How does a binder get a grip on β-strands that mix greasy, polar and charged groups? Covering nonpolar side chains pays, but any polar group stripped of its water needs a new partner. That is the problem at this site on a putative bacterial transposase, and the binder facing it is a nanobody.

Target sequence: MAKRTRHATYNTNYHLVWCPKFRRPVLAGDVGKRLAELLPEYVRALDGEVIDLVVQPDHVHLFASFPPDLAISQIVYRLKGASARQLRKEFPHLKSRLPSLWTRSYYVGTAGNVSAATIQRYIDAQKGR

Starting nanobody: EVQLLESGGGLVQAGDSLRLSCAASGRTFSIRRMGWFRQAPGKEREFVAAIFVNFERTYYADSVKGRFTISRDNAKNTVYLQMNSLKPEDTAIYYCAALTRIIYTLGVGPSDWDYWGQGTQVTVSS

In silico complex, binder last:
């Protein structure tokens, strides 16, 4: 493999948004702080780079770049899976009070196609799910 | 490494509008968010508004929602605070701030922000 495999046209930037099950505000405090530590590690393990990250009590907004090796659905599946396993291990109330940490869905947008209104509509739709 | 310069402060009457500007220079490629804080006499510095550099997301303190709008021009590195329906309670020194670290919250505390301007005075008389 040549040294220049990470050319600018090689990576894609994604806005990824997802919510806890039922959109419960469980990402406040120490849980949110821990998630913010874990996600960059998982992103790097997938050969990605975090550009920015916001953890709110009821949703996560990750802006990150990834090489085209994996479909974005697989990337999200791995990020949600790894974070759920580790957070439920470290914070038992996430295991005892919720059937799963995250909803099944996520929002994905690429640069230039993301609007705050569309993201808010996605978040609003997750209530109770 | 990042320098911030505010302008646009002044004396206005209650109900008036005012527009603040903040120009960033230096290592601006590292900026992830820009925002505004304010400090009234005898009070702690408080969050006003912020904007993400990389996408269309803004957030505001409850006390200013609907009255203040933060924006960033197409040339980037400059943010504006449009302040409408000003009240005497808005009287403060307004500081521009830049955030260059990844943080897990929206960053409404002054300690979350890395670089600060010198401030511009806004005085709203009744």
């Amino acid at each position: 493999m040549a040294k220049r495999t990470r050319h600018a046209t090689y990576n894609t930037n994604y806005h990824l948004v997802w919510c806890p099950k039922f959109r419960r505000p469980v990402l406040a405090g120490d849980v949110g702080k821990r998630l913010a530590e874990l996600l960059p590690e998982y992103v790097r393990a997938l050969d990605g780079e975090v550009i920015d990250l916001v953890v709110q009590p009821d949703h996560v907004h990750l802006f990150a770049s990834f090489p085209p090796d994996l479909a974005i659905s697989q990337i999200v599946y791995r990020l949600k899976g790894a974070s759920a396993r580790q957070l439920r291990k470290e914070f038992p109330h996430l295991k005892s009070r919720l059937p799963s940490l995250w909803t099944r869905s996520y929002y994905v947008g690429t640069a230039g196609n993301v609007s705050a209104a569309t993201i808010q509509r996605y978040i609003d739709a997750q209530k109770g799910r | 490494e990042v320098q911030l310069l505010e302008s646009g402060g002044g004396l206005v009457q209650a109900g008036d509008s005012l527009r603040l500007s903040c120009a960033a220079s230096g290592r601006t490629f590292s900026i992830r968010r820009m925002g505004w804080f304010r400090q009234a006499p005898g009070k702690e510095r408080e969050f006003v508004a912020a904007i993400f550099v990389n996408f269309e997301r803004t957030y505001y303190a409850d006390s200013v929602k609907g009255r203040f709008t933060i924006s960033r021009d197409n040339a980037k590195n400059t943010v504006y605070l449009q302040m409408n329906s000003l009240k005497p309670e808005d009287t403060a020194i307004y500081y521009c701030a830049a955030l260059t670290r990844i943080i897990y919250t929206l960053g409404v505390g002054p300690s979350d922000w890395d670089y600060w301007g010198q401030g511009t005075q806004v005085t709203v008389s009744s």

Numbering runs sequentially along each chain and follows no antibody scheme. All structures and binding effects here are model predictions, not experimental findings.

At the start, the nanobody's R32 in CDR1 hydrogen-bonds to the backbone of target I51. In CDR2, F52, N54 and F55 cover a patch that includes target H15, V54, H61 and F63, while R57 hydrogen-bonds to target H59. In CDR3, I102, Y104 and L106 lie along the target's strand from V50 to Q56. Each mutant is built on and compared with the reference, the best design so far.

Q: Is predicted binding preserved in the N54M mutant?

A: No, it is sharply reduced. N54, in CDR2, rests against target F63, and with methionine there the nanobody cannot be placed reliably. Methionine usually suits an aromatic neighbour, so the contact alone does not explain this. The loop may need a short or polar residue here. The starting design remains the reference.

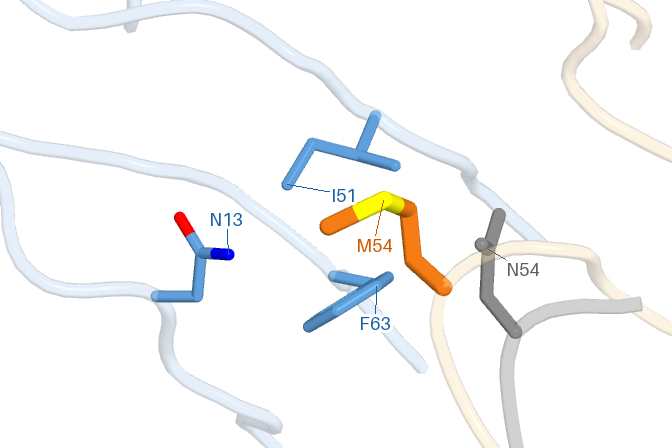
N54M near target N13, I51 and F63, with the old side chain gray, the new one orange and target residues blue. Throughout, dashed lines are the polar contacts of just the one model drawn; only those that persist from model to model count as bonds in the text.

Q: Does Y104G compromise binding in the model?

A: It doesn't; it strengthens it. The CDR3 tyrosine leans on target G32, K33 and A36 while its backbone hydrogen-bonds to that of target V55. Glycine gives up the ring's contacts and keeps the backbone bond. This suggests that the main chain matters most here, and that glycine lets it settle more comfortably against the strand. Y104G is carried forward.

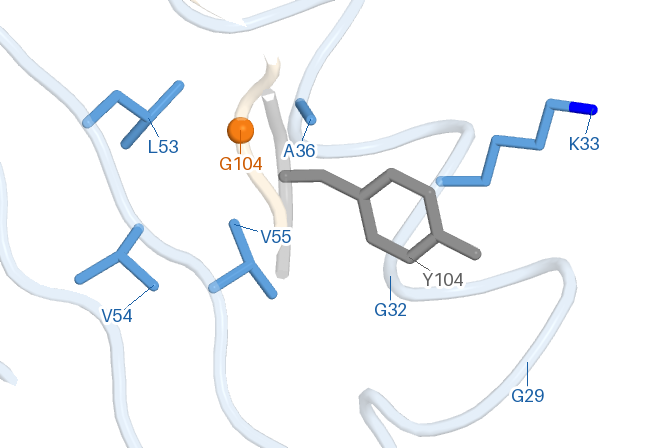
Y104G with target G32, K33, A36 and V55.

Q: What is the expected outcome of G104A relative to the reference?

A: Binding is likely much impaired. Glycine's backbone bond to target V55 gives way to an uncertain placement of the whole nanobody. Size alone cannot be the reason, since the much larger tyrosine made that bond in the starting design. Alanine may restrict the backbone while offering none of the ring's compensating contacts.

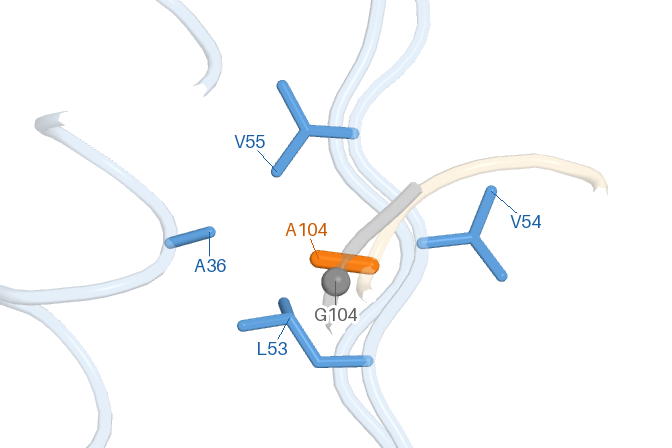
G104A beside target A36, L53, V54 and V55.

Q: Does the I102V mutant preserve predicted binding?

A: It preserves and improves it. Valine touches target V50 just as isoleucine does, and the nanobody's G104 gains a backbone hydrogen bond to target L53. Trimming one carbon while keeping the branched shape plausibly lets CDR3 draw closer to the strand. The reference is now Y104G/I102V.

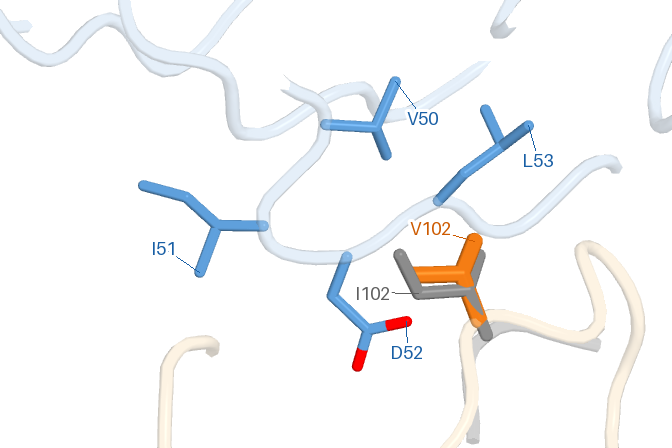
I102V alongside target V50, I51, D52 and L53.

Q: Is G104Y, which brings back the original tyrosine, predicted to compromise binding?

A: Yes, severely. The ring meets target A36, P40 and L53, but the backbone bonds to L53 and V55 disappear. The nanobody also loses the contacts of R32 with target D52, V102 with target V50 and L106 with target Q56. With valine at 102, the loop apparently cannot house the ring and stay paired with the strand.

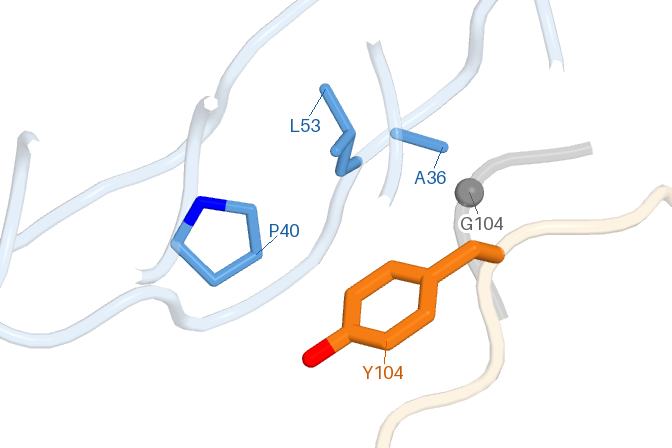
G104Y among target A36, P40 and L53.

Q: How is G104D expected to compare with the reference?

A: It likely binds less well. The nanobody takes up a different pose, in which the aspartate forms a salt bridge with target R85 in place of glycine's backbone bonds to L53 and V55. The charge finds a partner, but this evidently does not make up for leaving the strand.

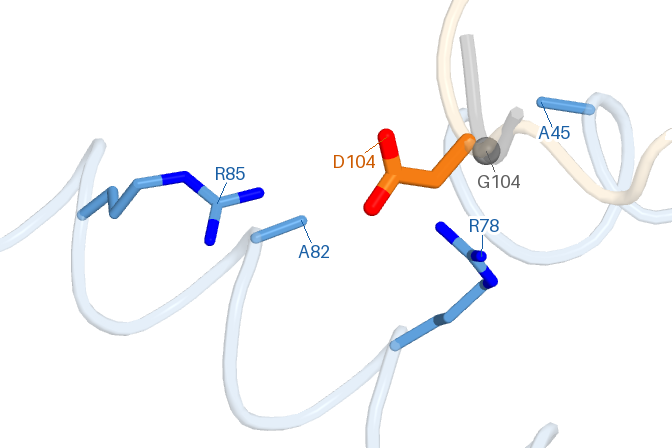
G104D with target A45, R78, A82 and R85, the reference nanobody overlaid on the mutant's pose.

Q: Does predicted binding survive in the R33D mutant?

A: No, it falls steeply. In the reference, R33 of CDR1 forms a salt bridge with target D52, whereas the mutant has no dependable docking position. Aspartate removes the attraction and would set one negative charge near another, a likely cause of the loss.

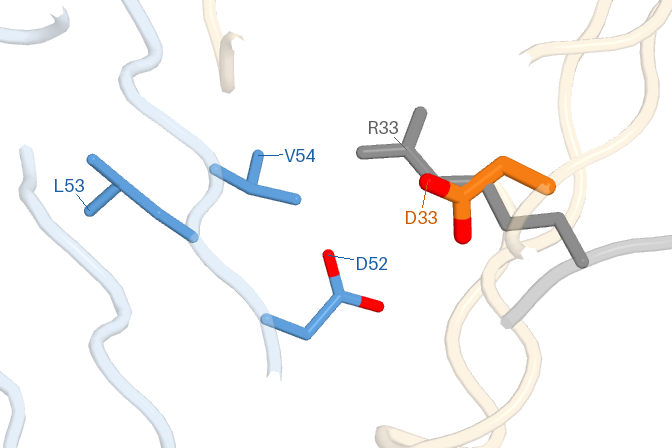
R33D near target D52, L53 and V54, with the mutant overlaid on the reference pose.

Q: Would F55T be expected to compromise binding?

A: Yes, heavily. The CDR2 phenylalanine spreads across target H15, D52, V54, H61 and F63, and with threonine the model settles on no clear arrangement. A small, partly polar side chain probably cannot cover a patch this broad and this rich in rings.

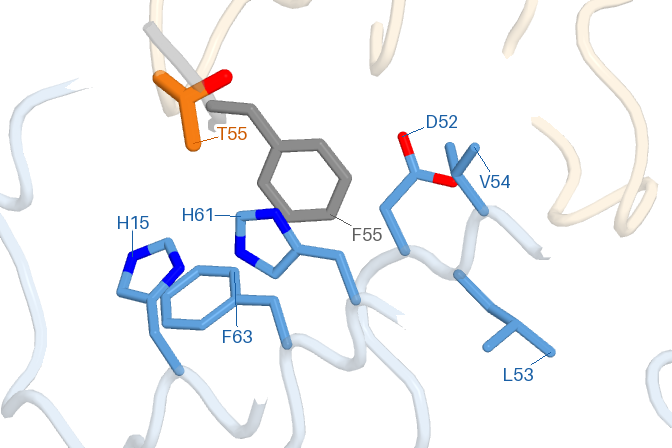
F55T with target H15, D52, V54, H61 and F63, the mutant overlaid on the reference pose.

Q: What does the model expect of V102M relative to the reference?

A: Much weaker binding. Valine nestles against target V50, while methionine leaves the nanobody's position in doubt. Both are nonpolar, so shape is the likelier issue: a longer, unbranched chain may keep CDR3 from approaching the strand.

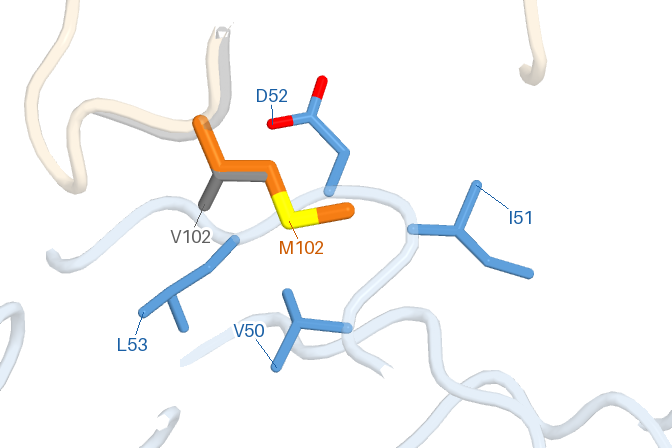
V102M beside target V50, I51, D52 and L53, with the mutant overlaid on the reference pose.

Q: Is binding preserved in the modelled F55D mutant?

A: No, it is greatly reduced. The ring that covers target H15, V54, H61 and F63 is gone, and no credible pose emerges. Aspartate would bring a charge that is costly to bury, close to the target's own negative D52.

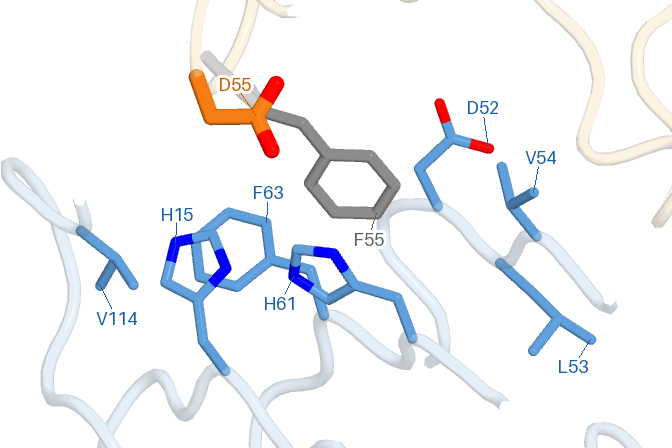
F55D near target H15, D52, V54, H61 and F63, with the mutant overlaid on the reference pose.

Q: Does V102G compromise predicted binding?

A: Yes, by a wide margin. Glycine has no side chain to lay against target V50, and the complex becomes ill-defined. The gain from isoleucine to valine therefore does not mean that smaller is always better. This position seems to need a compact branched group, perhaps to steady the loop as well as to touch the target.

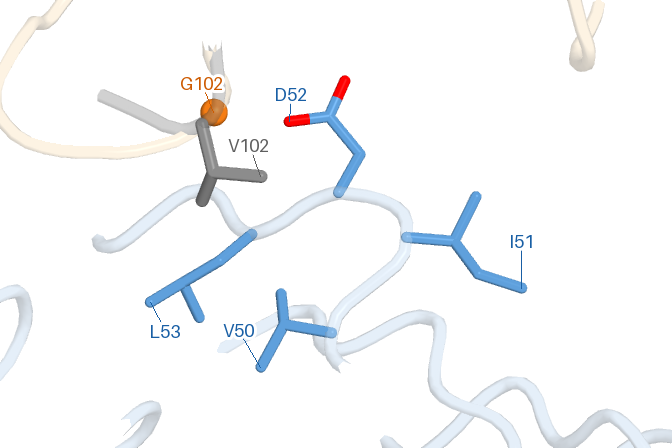
V102G by target V50, I51, D52 and L53, with the mutant overlaid on the reference pose.

Q: Where is F55Y expected to stand against the reference?

A: Its binding is likely comparable. Tyrosine keeps the contacts with target H15, H61 and F63 but drops those with D52 and V54. Elsewhere, the nanobody's N54 reaches target I51 and R57 hydrogen-bonds to target Q56, while R32 loses touch with target D52. The aromatic ring appears to be what counts, with the hydroxyl bringing no net gain. The reference keeps phenylalanine.

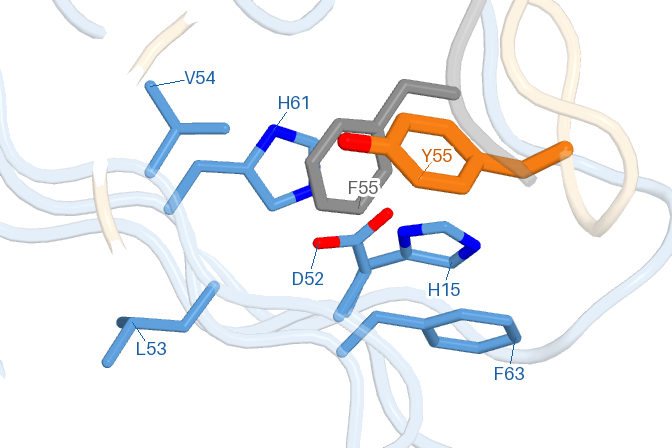
F55Y among target H15, D52, V54, H61 and F63.

Q: Does the R33K mutant retain predicted binding?

A: No, it is far weaker. Lysine keeps the positive charge, yet arginine's salt bridge to target D52 is replaced by an unresolved pose. Charge alone seems insufficient. Arginine's longer reach and flat guanidinium group, which can engage both oxygens of a carboxylate, may be what this spot requires.

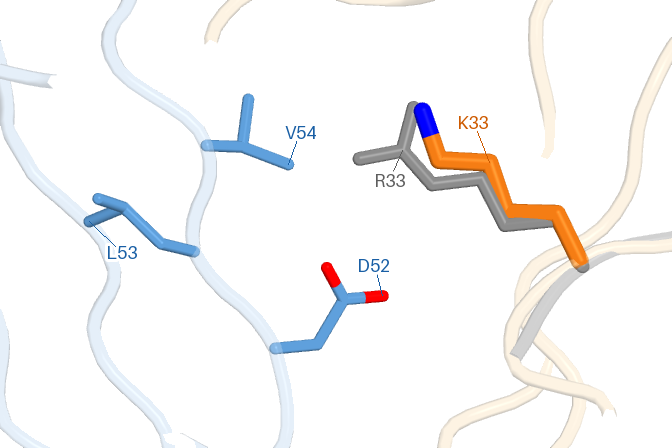
R33K near target D52, L53 and V54, with the mutant overlaid on the reference pose.

Q: Is R57Q computed to compromise binding?

A: It isn't; predicted binding improves. In the reference, this CDR2 arginine only grazes target V54, Q56, H59 and H61. Glutamine sits against target H15 and F63, and the pose shifts. The nanobody's F52 gains target F63, and F55 gains target N13 and Y14. In exchange, R32 and F55 lose contact with target D52, and N54 with target F63. A shorter, neutral side chain plausibly lets CDR2 seat better on the aromatic patch. The reference becomes Y104G/I102V/R57Q.

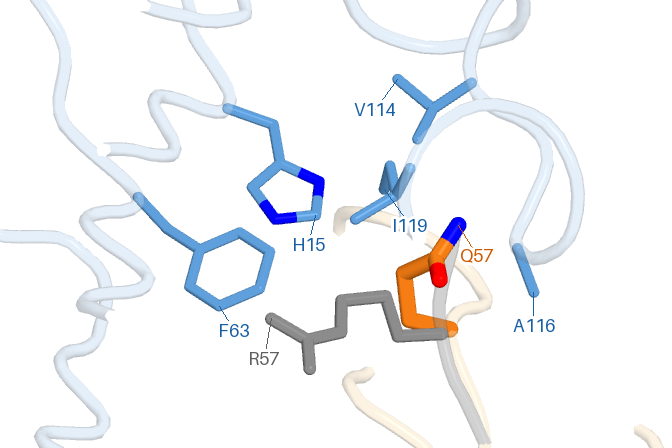
R57Q with target H15, F63, V114, A116 and I119, the previous nanobody overlaid on the mutant's pose.

Q: What binding outcome is expected for G104Q?

A: It is likely far below the reference. Glycine pairs its backbone with target L53 and V55, but with glutamine the model finds no trustworthy fit. As with alanine, tyrosine and aspartate, adding a side chain probably disturbs the loop's close approach to the strand.

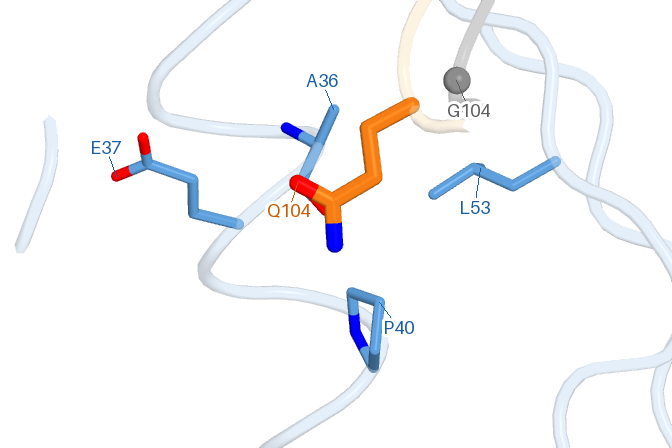
G104Q near target A36, E37, P40 and L53.

Q: Is predicted binding maintained in the F55I mutant?

A: No, it drops sharply. Phenylalanine now touches target N13, Y14, H15, I51 and F63, whereas isoleucine makes no lasting contact. The pose shifts, parting the nanobody's Q57 from target H15 and L106 from target Q56. Being hydrophobic is apparently not enough, and a chain that branches next to the backbone may be a poor substitute for a flat ring.

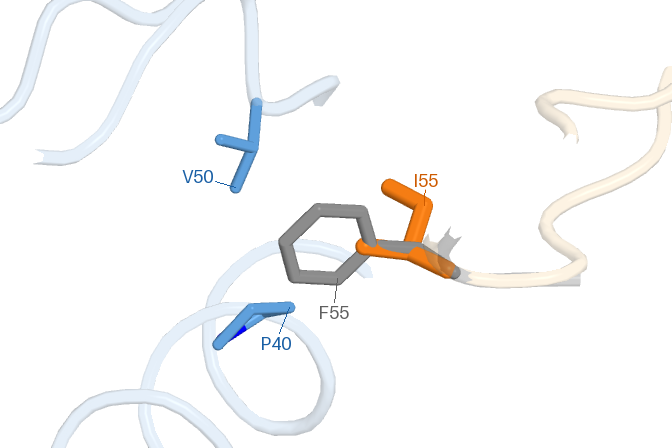
F55I with target P40 and V50, the reference nanobody overlaid on the mutant's pose.

Q: Does the model expect F52W to compromise binding?

A: Yes, substantially. F52, in CDR2, lies against target D52, V54 and F63, and tryptophan keeps only V54. As the pose shifts, the nanobody's R33 loses its salt bridge to target D52, and F55 loses target N13 and Y14. The larger ring seems to push neighbouring contacts out of place.

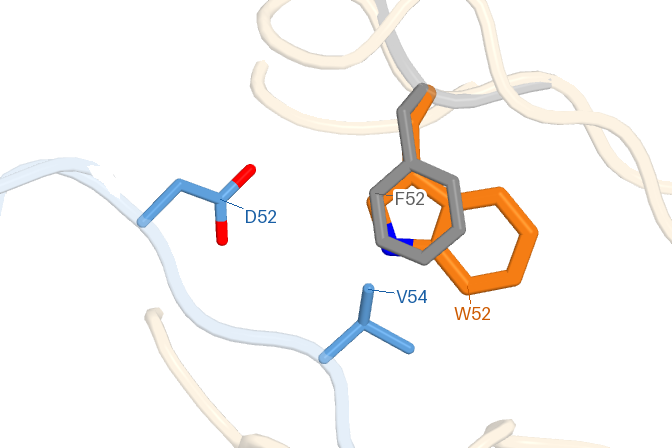
F52W beside target D52 and V54, with the reference nanobody overlaid on the mutant's pose.

Q: How is F55L predicted to fare relative to the reference?

A: Binding is likely impaired. Leucine holds on to target H15 and F63 but lets go of N13, Y14 and I51. It branches at the same carbon as phenylalanine, which may be why it keeps part of the footprint, but it lacks the ring's breadth. Phenylalanine stays.

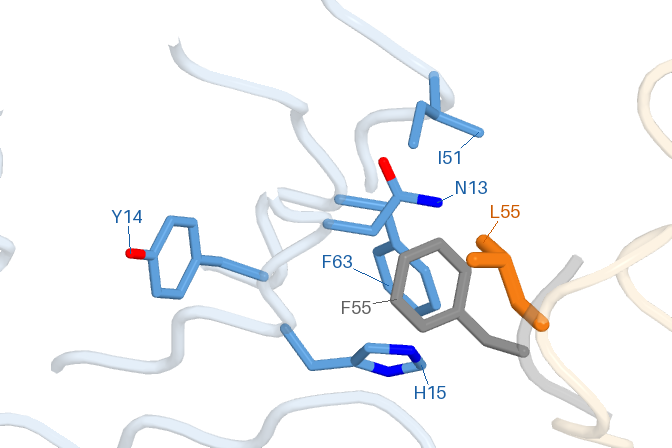
F55L among target N13, Y14, H15, I51 and F63.

The best design overall is Y104G/I102V/R57Q, which has a confidently modelled interface and is predicted to bind far better than the starting nanobody.

Final nanobody: EVQLLESGGGLVQAGDSLRLSCAASGRTFSIRRMGWFRQAPGKEREFVAAIFVNFEQTYYADSVKGRFTISRDNAKNTVYLQMNSLKPEDTAIYYCAALTRVIGTLGVGPSDWDYWGQGTQVTVSS

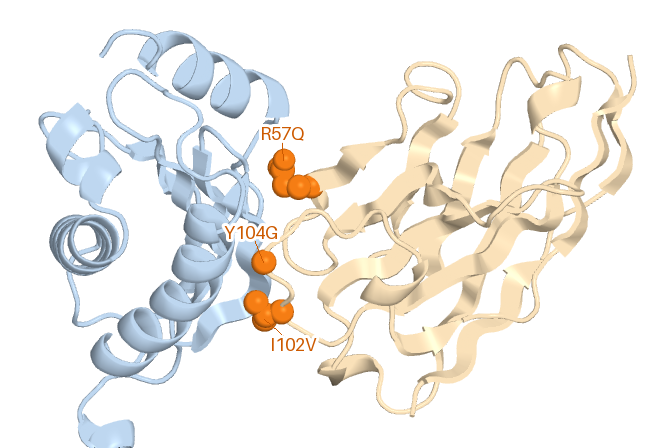
The whole final complex, with the target pale blue, the nanobody pale orange and the positions changed by Y104G/I102V/R57Q shown as orange spheres.

For this target, the predictions favor a CDR3 that lies close along the strand. Glycine at nanobody position 104 pairs its backbone with target L53 and V55, and every side chain tried there does worse. Position 102 wants a compact branched residue against target V50, with valine ahead of isoleucine and far ahead of methionine or glycine. L106 rests on target V54 and Q56, though alternatives are untested.

In CDR1, the predictions favor arginine at 33 for the salt bridge to target D52, with neither lysine nor aspartate able to stand in. R32, also unvaried, hydrogen-bonds to the backbone of target I51.

In CDR2, they favor an aromatic ring at 55 over target H15 and F63. Phenylalanine and tyrosine are about equal where compared, leucine falls short, and isoleucine, threonine and aspartate fall far short. Around that ring, the preferred residues are phenylalanine over tryptophan at 52, asparagine over methionine at 54 and glutamine over arginine at 57. The main things to avoid are extra bulk that disturbs the strand pairing or the salt bridge, negative charge near target D52, and loss of the nonpolar cover at nanobody positions 55 and 102.